User: The target is the PrcB C-terminal domain-containing protein from Bacteroidales.

Target sequence: MCACDSESEDFIYKEYELPAKAGALELDIETDKAVLINDEAEFQRVFSNFPNAKAVDFKNYTLLLVKGVSTSGIRSIEKTILKTDNKYMFTIQVNKNIAAVMEPWCLAYIIPKTSEENIILSVTYELL

Starting minibinder: QVELYVDGGEEPSPRQTLAIMRRMLAKARRRQAAGEADAAKQIEFLEEAEPKLLKEIREQEAQ

Predicted starting complex, target first:
Amino acid sequence: MCACDSESEDFIYKEYELPAKAGALELDIETDKAVLINDEAEFQRVFSNFPNAKAVDFKNYTLLLVKGVSTSGIRSIEKTILKTDNKYMFTIQVNKNIAAVMEPWCLAYIIPKTSEENIILSVTYELL
Amino acid sequence: QVELYVDGGEEPSPRQTLAIMRRMLAKARRRQAAGEADAAKQIEFLEEAEPKLLKEIREQEAQ
Repeated sequence: MCACDSESEDFIYKEYELPAKAGALELDIETDKAVLINDEAEFQRVFSNFPNAKAVDFKNYTLLLVKGVSTSGIRSIEKTILKTDNKYMFTIQVNKNIAAVMEPWCLAYIIPKTSEENIILSVTYELL
Repeated sequence: QVELYVDGGEEPSPRQTLAIMRRMLAKARRRQAAGEADAAKQIEFLEEAEPKLLKEIREQEAQ
């Protein structure tokens, strides 16, 4: 950030802009798990197919990825983030419809530097 | 100290957060009773967070 590099941003999370839509997003990560990227080497490995993916300041931040595949069409995805002290509970509810498709989804967030033991993830799938 | 974010961005009040947390806890307890493996960690988190939030509400309303 050129104009404001002397000021820090205070946030508990910020959405990360993924370089492609979920259907074209080839990330080699597990589904329905919180994947924390904490350094450039991990970032380059996961985003090896997307050289234009936006950079993250891993000195101060963690990139959190959650990838999944719905077994039917997705009507909506509800997301709730609860923070207490330095722990986060991410709750994701995928509301499905009856369309017979396999539909991928991916959510990405930038959060203050943290580690896996501070993240609790819940992913649930609900049919109409 | 307890913060909740939902899609669409306006941060709920501490009392609104408490109501949401209690619904989440009730749901997590039903999921645990149904045998879902990850519910215990959710319950533990929510049970730890609730007294912190109640303290915040008490302190705010005493001002």

All structures and binding outcomes here come from computed models of the complex, not from measurements.

The first step pairs L4V with Y5H in the binder's first strand. What happens?

Expert: The pair underperforms in silico, so the starting design remains the incumbent. Val4 still rests on the target's Leu82, and His5 keeps tyrosine's contacts with target Ile12 and Tyr13 and its backbone hydrogen bond to Ile81. Binder Met24 also reaches Leu82. The smaller, more polar histidine may cover its patch less well, but the swaps cannot be separated.

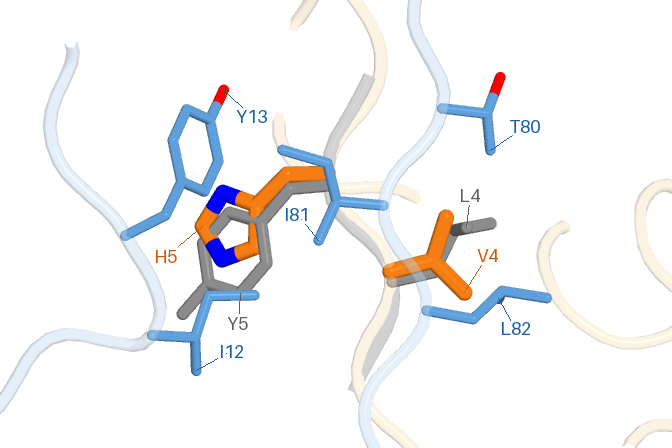
L4V and Y5H beside target Ile12, Tyr13 and Leu82, with old side chains gray, new ones orange and target residues blue. Only one of the repeated predictions is pictured each time, with dashes for its possible hydrogen bonds; the discussion ignores those that don't recur across predictions.

User: What about E48D and E56Q, in the second helix?

Expert: Predicted binding is about the same, and neither swap is kept. Binder Glu48 sits near the like-charged target Asp85, whereas the shorter Asp48 only grazes target Thr84. Easing that repulsion brings no evident benefit. Position 56 makes no lasting contact either way.

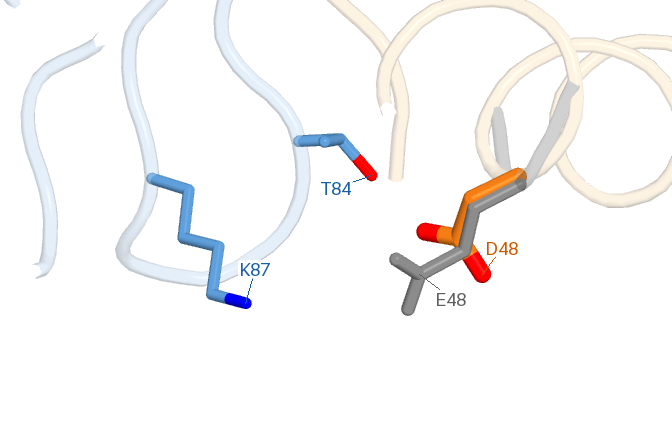
E48D with target Thr84 and Lys87.

User: And M24L, in the first helix?

Expert: It is level with the incumbent in silico, so methionine stays. Met24 lies against target Thr80, while the branched leucine only brushes Thr80, Leu82 and Thr91. Binder Lys27 gains packing and a hydrogen bond with target Thr124, which may offset the looser fit.

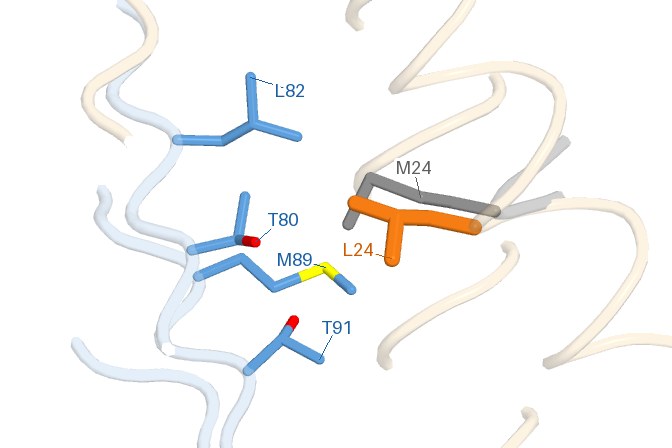
M24L among target Thr80, Leu82, Met89 and Thr91.

User: What does L4A do in the first strand?

Expert: The modelled interaction gets stronger, and Ala4 joins the incumbent. Leu4 presses on target Leu82, whereas alanine only skims Ile81 and Leu82, and binder Met24 now settles against Leu82. A plausible reading is that a small side chain on the strand leaves room for the helix to reach the target.

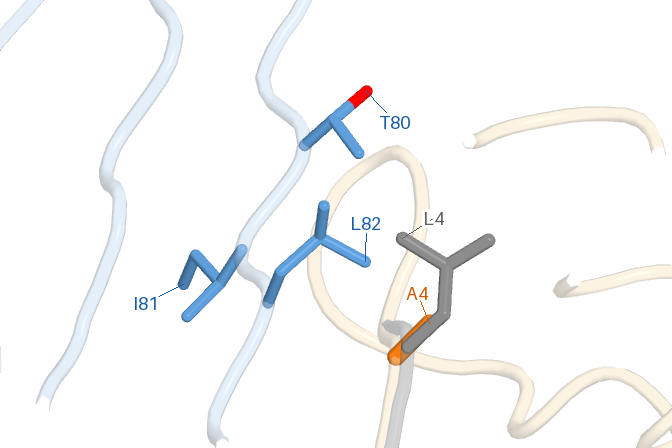
L4A next to target Thr80, Ile81 and Leu82.

User: How does K41Y fare in the second helix?

Expert: Predicted binding is weaker, and Lys41 is retained. Both side chains make only glancing contact with target Ile120, so the contacts do not explain the loss.

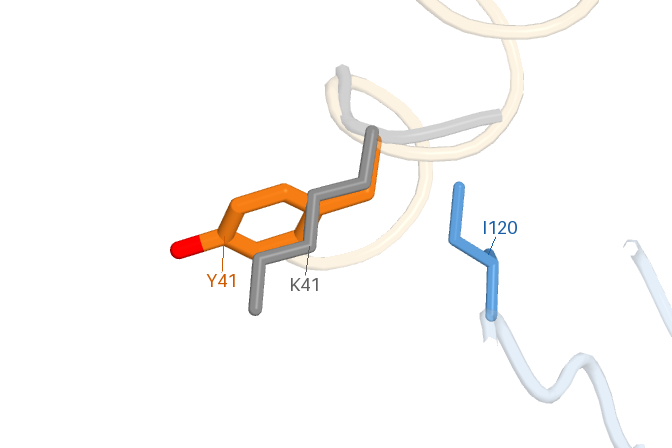
K41Y beside target Ile120.

User: Next is A4L, with D38K in the second helix. What is the result?

Expert: This version underperforms the incumbent in silico and is dropped. Leu4 lies against target Thr80 and Leu82, and binder Met24 loses Leu82 again, supporting the idea that the two binder residues compete for space. Lys38 also gives up aspartate's faint contact with target Leu121, so the charge reversal may contribute.

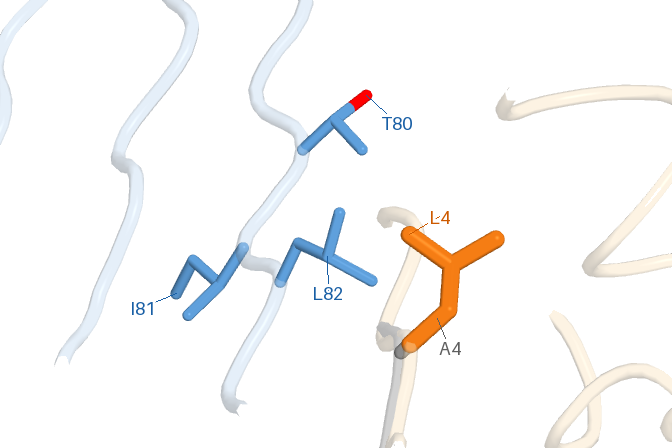
A4L with target Thr80, Ile81 and Leu82.

User: What about L46Y, also in the second helix?

Expert: The modelled interaction gets weaker, so Leu46 stays. Tyrosine keeps leucine's contact with target Met89 and extends to Leu82, while binder Met24 loses its hold there. The larger ring may be crowding the methionine out.

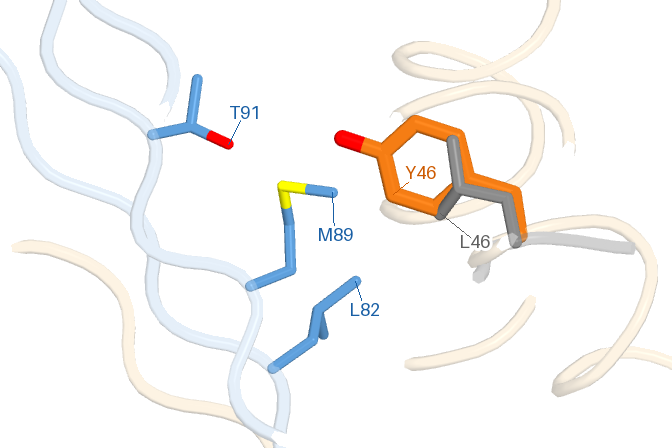
L46Y near target Leu82, Met89 and Thr91.

User: And D7N with P12Q, in the loop after the first strand?

Expert: Together they outperform the incumbent in silico, and both are carried forward. Asn7 hydrogen-bonds to the backbone of target Lys79 just as Asp7 does, and binder position 12 has no stable contact before or after. The contacts leave the gain unexplained. Removing a negative charge near target Glu78 could help, as could a change in loop shape without proline.

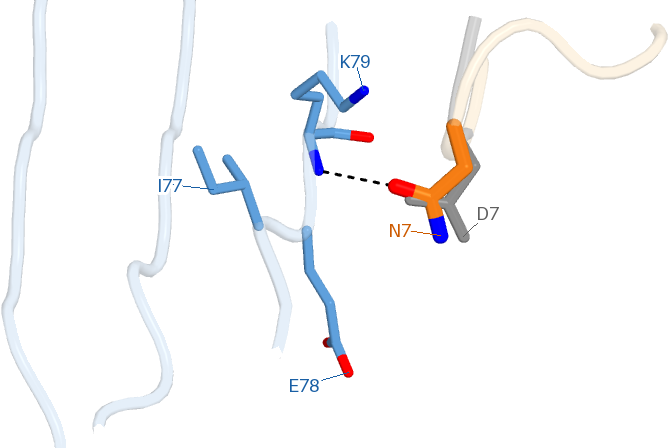
D7N alongside target Ile77, Glu78 and Lys79.

User: What comes of Y5F in the strand plus G8R in the loop?

Expert: Weaker predicted binding, so neither is adopted. Phe5 preserves the packing against target Ile12 and Tyr13 and the backbone bond to Ile81. Gly8 lightly touches target Tyr13 and Glu15, while Arg8 grazes only Tyr13. The cost could lie in losing either the tyrosine hydroxyl or glycine's flexibility.

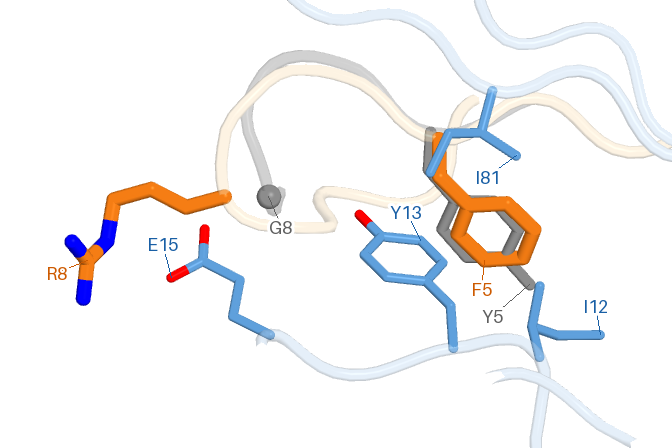
Y5F and G8R with target Ile12, Tyr13, Glu15 and Ile81.

User: How about E3L in the strand, combined with E48D?

Expert: Predicted binding is stronger, and this becomes the incumbent. Leu3 keeps the backbone hydrogen bond to target Lys83 and rests on target Ile12, a contact that Glu3 makes in the starting design but lacks by this stage. Position 48 has no persistent contact with either residue. Since E48D made little difference in its earlier pairing, the nonpolar leucine is the likelier cause, though it is not isolated here.

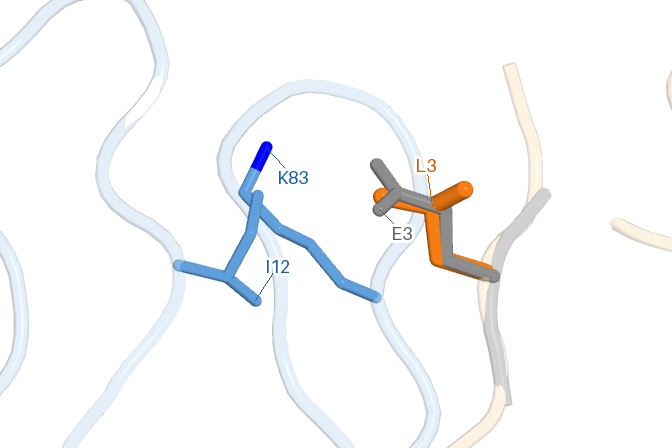
E3L beside target Ile12 and Lys83.

User: What happens with L3M and, in the second helix, F45Y?

Expert: The modelled interaction weakens, and the incumbent stands. Met3 keeps leucine's contacts and adds packing against target Lys83. Tyr45 occupies the same target pocket as phenylalanine, formed by Leu82, Thr84, Lys87, Tyr88, Met89 and Ile120, and adds hydrogen bonds to Thr84 and the Leu82 backbone. Binder Val2 also meets Thr84. Burying a hydroxyl may cost more than those bonds return, although methionine could also be responsible.

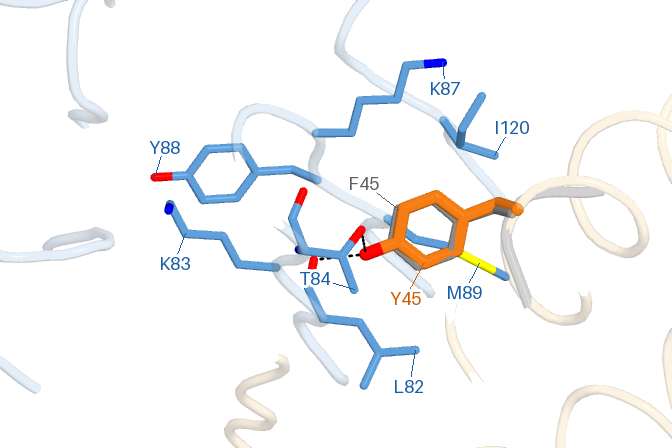
F45Y among target Leu82, Thr84, Lys87, Tyr88, Met89 and Ile120.

User: And L3E together with N7D?

Expert: Predicted binding is far weaker, so Leu3 and Asn7 remain. Glu3 holds the backbone bond to target Lys83 but loses Ile12. Asp7 keeps the bonds to target Lys79 and even adds one to Tyr13. Binder Gln12 and Asp48 are still present, so they are not enough to sustain the earlier gains. Added negative charge may be unwelcome along this edge of an acidic target.

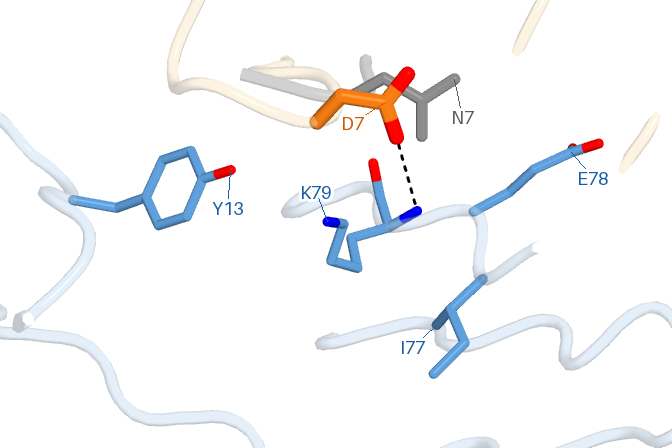
N7D with target Tyr13, Glu78 and Lys79.

User: What about L3K and N7Y at the same positions?

Expert: They underperform by a wide margin in silico and are discarded. Lys3 maintains leucine's contacts with target Ile12 and Lys83. Tyr7 leans on target Glu78 and keeps the backbone pairing with Lys79, but loses the hydrogen bond from asparagine's side chain to that backbone. That loss is a reasonable suspect, with lysine's share unknown.

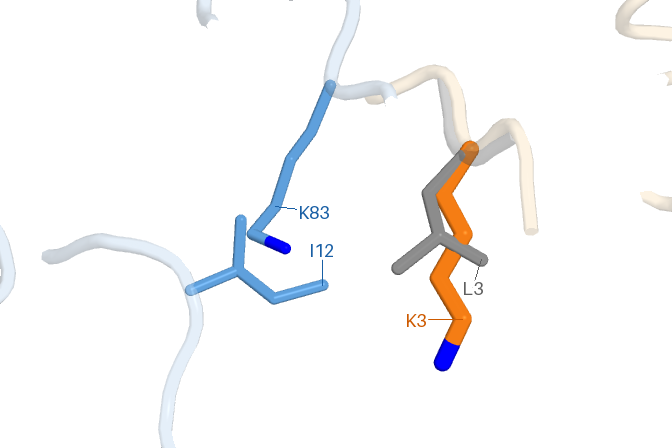
L3K next to target Ile12 and Lys83.

User: How does L3F do with G9I in the loop?

Expert: The modelled interaction is weaker, and both swaps are set aside. Phe3 meets target Ile12 and Lys83 much as leucine does. Ile9 loses glycine's light touch on target Tyr13, and binder Lys27 loses the hydrogen bond it makes to target Thr124 in the incumbent. Extra bulk at either site might shift the binder.

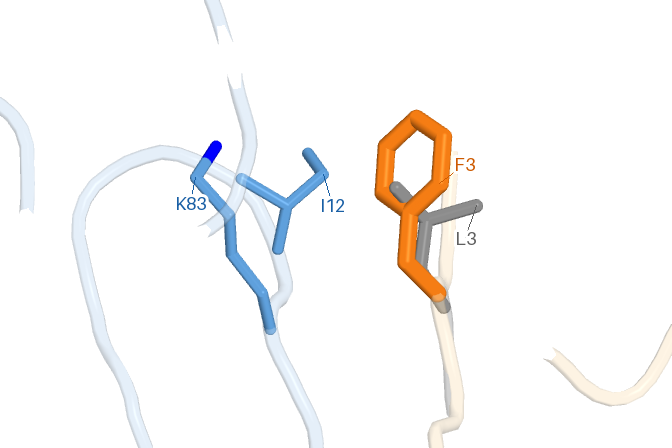
L3F with target Ile12 and Lys83.

User: What about L3T, with Q42E in the second helix?

Expert: This pair underperforms in silico, leaving the incumbent unchanged. The short, polar Thr3 keeps the backbone bond to target Lys83 but no longer reaches Ile12. Glu42, like glutamine, sits against target Met89 and Ser122 and hydrogen-bonds to the serine. Either the lost packing or a charge placed beside Met89 could account for the result.

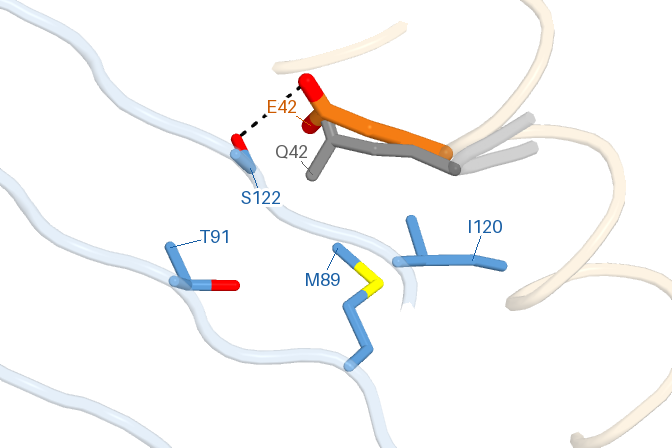
Q42E near target Met89, Thr91, Ile120 and Ser122.

User: And F45L by itself?

Expert: Predicted binding weakens, so Phe45 is kept. Leucine still touches target Thr84, Lys87, Met89 and Ile120 but misses Leu82 and Tyr88. Binder Met24 also comes away from target Leu82 and Thr91, although binder Val2 picks up Leu82. The aromatic ring appears to fill this pocket more completely and may help seat the neighboring helix.

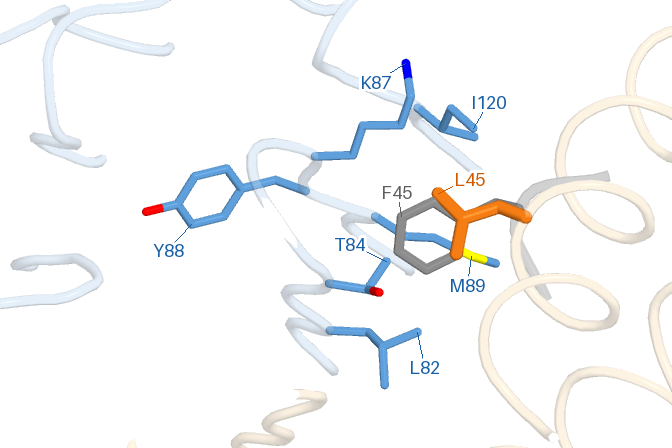
F45L among target Leu82, Thr84, Lys87, Tyr88, Met89 and Ile120.

User: What do L3I and N7Q do?

Expert: The modelled interaction gets much weaker, and neither is taken up. Ile3 retains the backbone bond to target Lys83 but loses the packing on target Ile12. Gln7 keeps the backbone pairing with target Lys79 and gains a bond to Tyr13, yet lacks asparagine's side-chain bond to the Lys79 backbone. Both swaps preserve chemical character, which suggests that branching, length or both matter here.

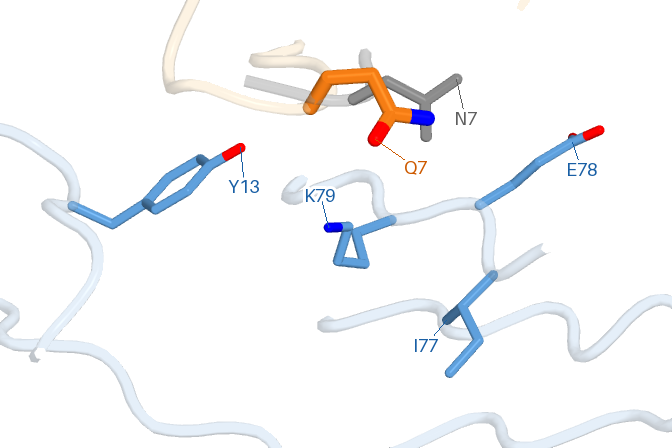
N7Q beside target Tyr13, Glu78 and Lys79.

User: How about L3R alone?

Expert: Predicted binding is essentially unchanged, and Leu3 stays. Arginine keeps the contact with target Ile12 and the backbone bond to Lys83, while binder Lys27 loses its bond to target Thr124. The hydrocarbon part of arginine can probably stand in for leucine, so position 3 need not be strictly hydrophobic.

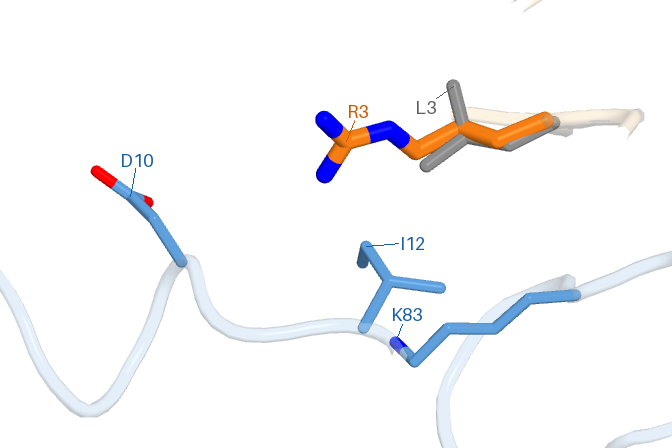
L3R with target Asp10, Ile12 and Lys83.

User: And Y5P, in the strand?

Expert: It underperforms heavily in silico, so Tyr5 is retained. Proline still touches target Tyr13 but loses Ile12 and the backbone hydrogen bond to Ile81. Farther away, binder Met21 leaves target Leu82, and binder Lys27 loses its bond to target Thr124. Proline has no backbone amide hydrogen to donate, so it probably disrupts the strand pairing that positions the rest of the binder.

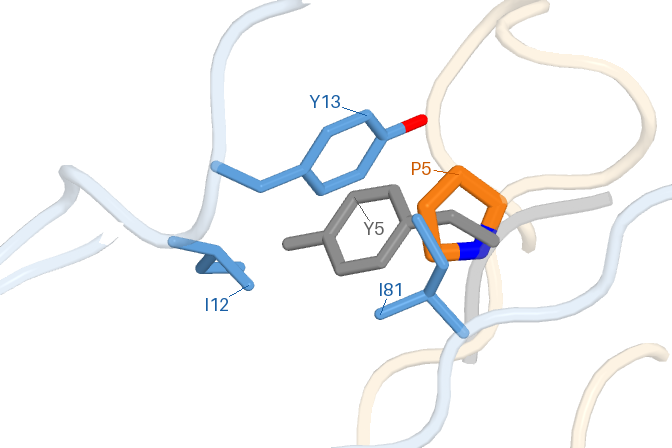
Y5P next to target Ile12, Tyr13 and Ile81.

User: Which design is best overall?

Expert: The incumbent carrying E3L, L4A, D7N, P12Q and E48D. Its predicted binding is far stronger than the starting design's, and its interface is modelled with confidence.

Final sequence: QVLAYVNGGEEQSPRQTLAIMRRMLAKARRRQAAGEADAAKQIEFLEDAEPKLLKEIREQEAQ

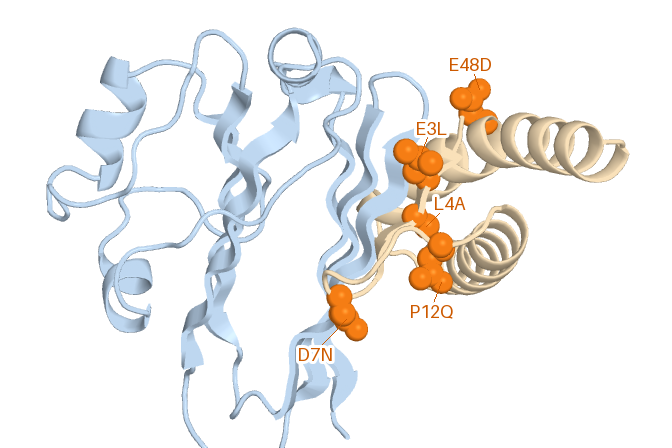
The whole final complex, with the target pale blue, the binder pale orange and side chains that differ from the start as orange spheres.

User: What does this target want from a binder?

Expert: The predictions favor a strand and adjoining loop that pair with the target's backbone, linking binder positions 3, 5 and 7 to target Lys83, Ile81 and Lys79. Position 3 does best with leucine or arginine, both reaching target Ile12. Position 5 suits tyrosine, lying on target Ile12 and Tyr13, and position 7 suits asparagine, which is neutral and bonds to the target's backbone through its side chain. Alanine is preferred to leucine at position 4, apparently making room for binder Met24.

On the helices, the favored design covers the target's surface around Leu82 and Met89 with nonpolar Met21, Met24, Phe45 and Leu46, and phenylalanine outperforms leucine in silico at 45. Around them, binder Lys27 bonds to target Gln93, Thr124 and Glu126, binder Gln42 to target Ser122, and binder Lys52 to target Asp85, though no step isolates their value.

The models argue most directly against proline at 5, a smaller leucine at 45, and tyrosine at 41 or 46. Paired swaps also warn against acidic residues at both 3 and 7 and, less certainly, longer side chains at 7. Extra contacts alone do not ensure stronger predicted binding, particularly when they displace packing that is already there.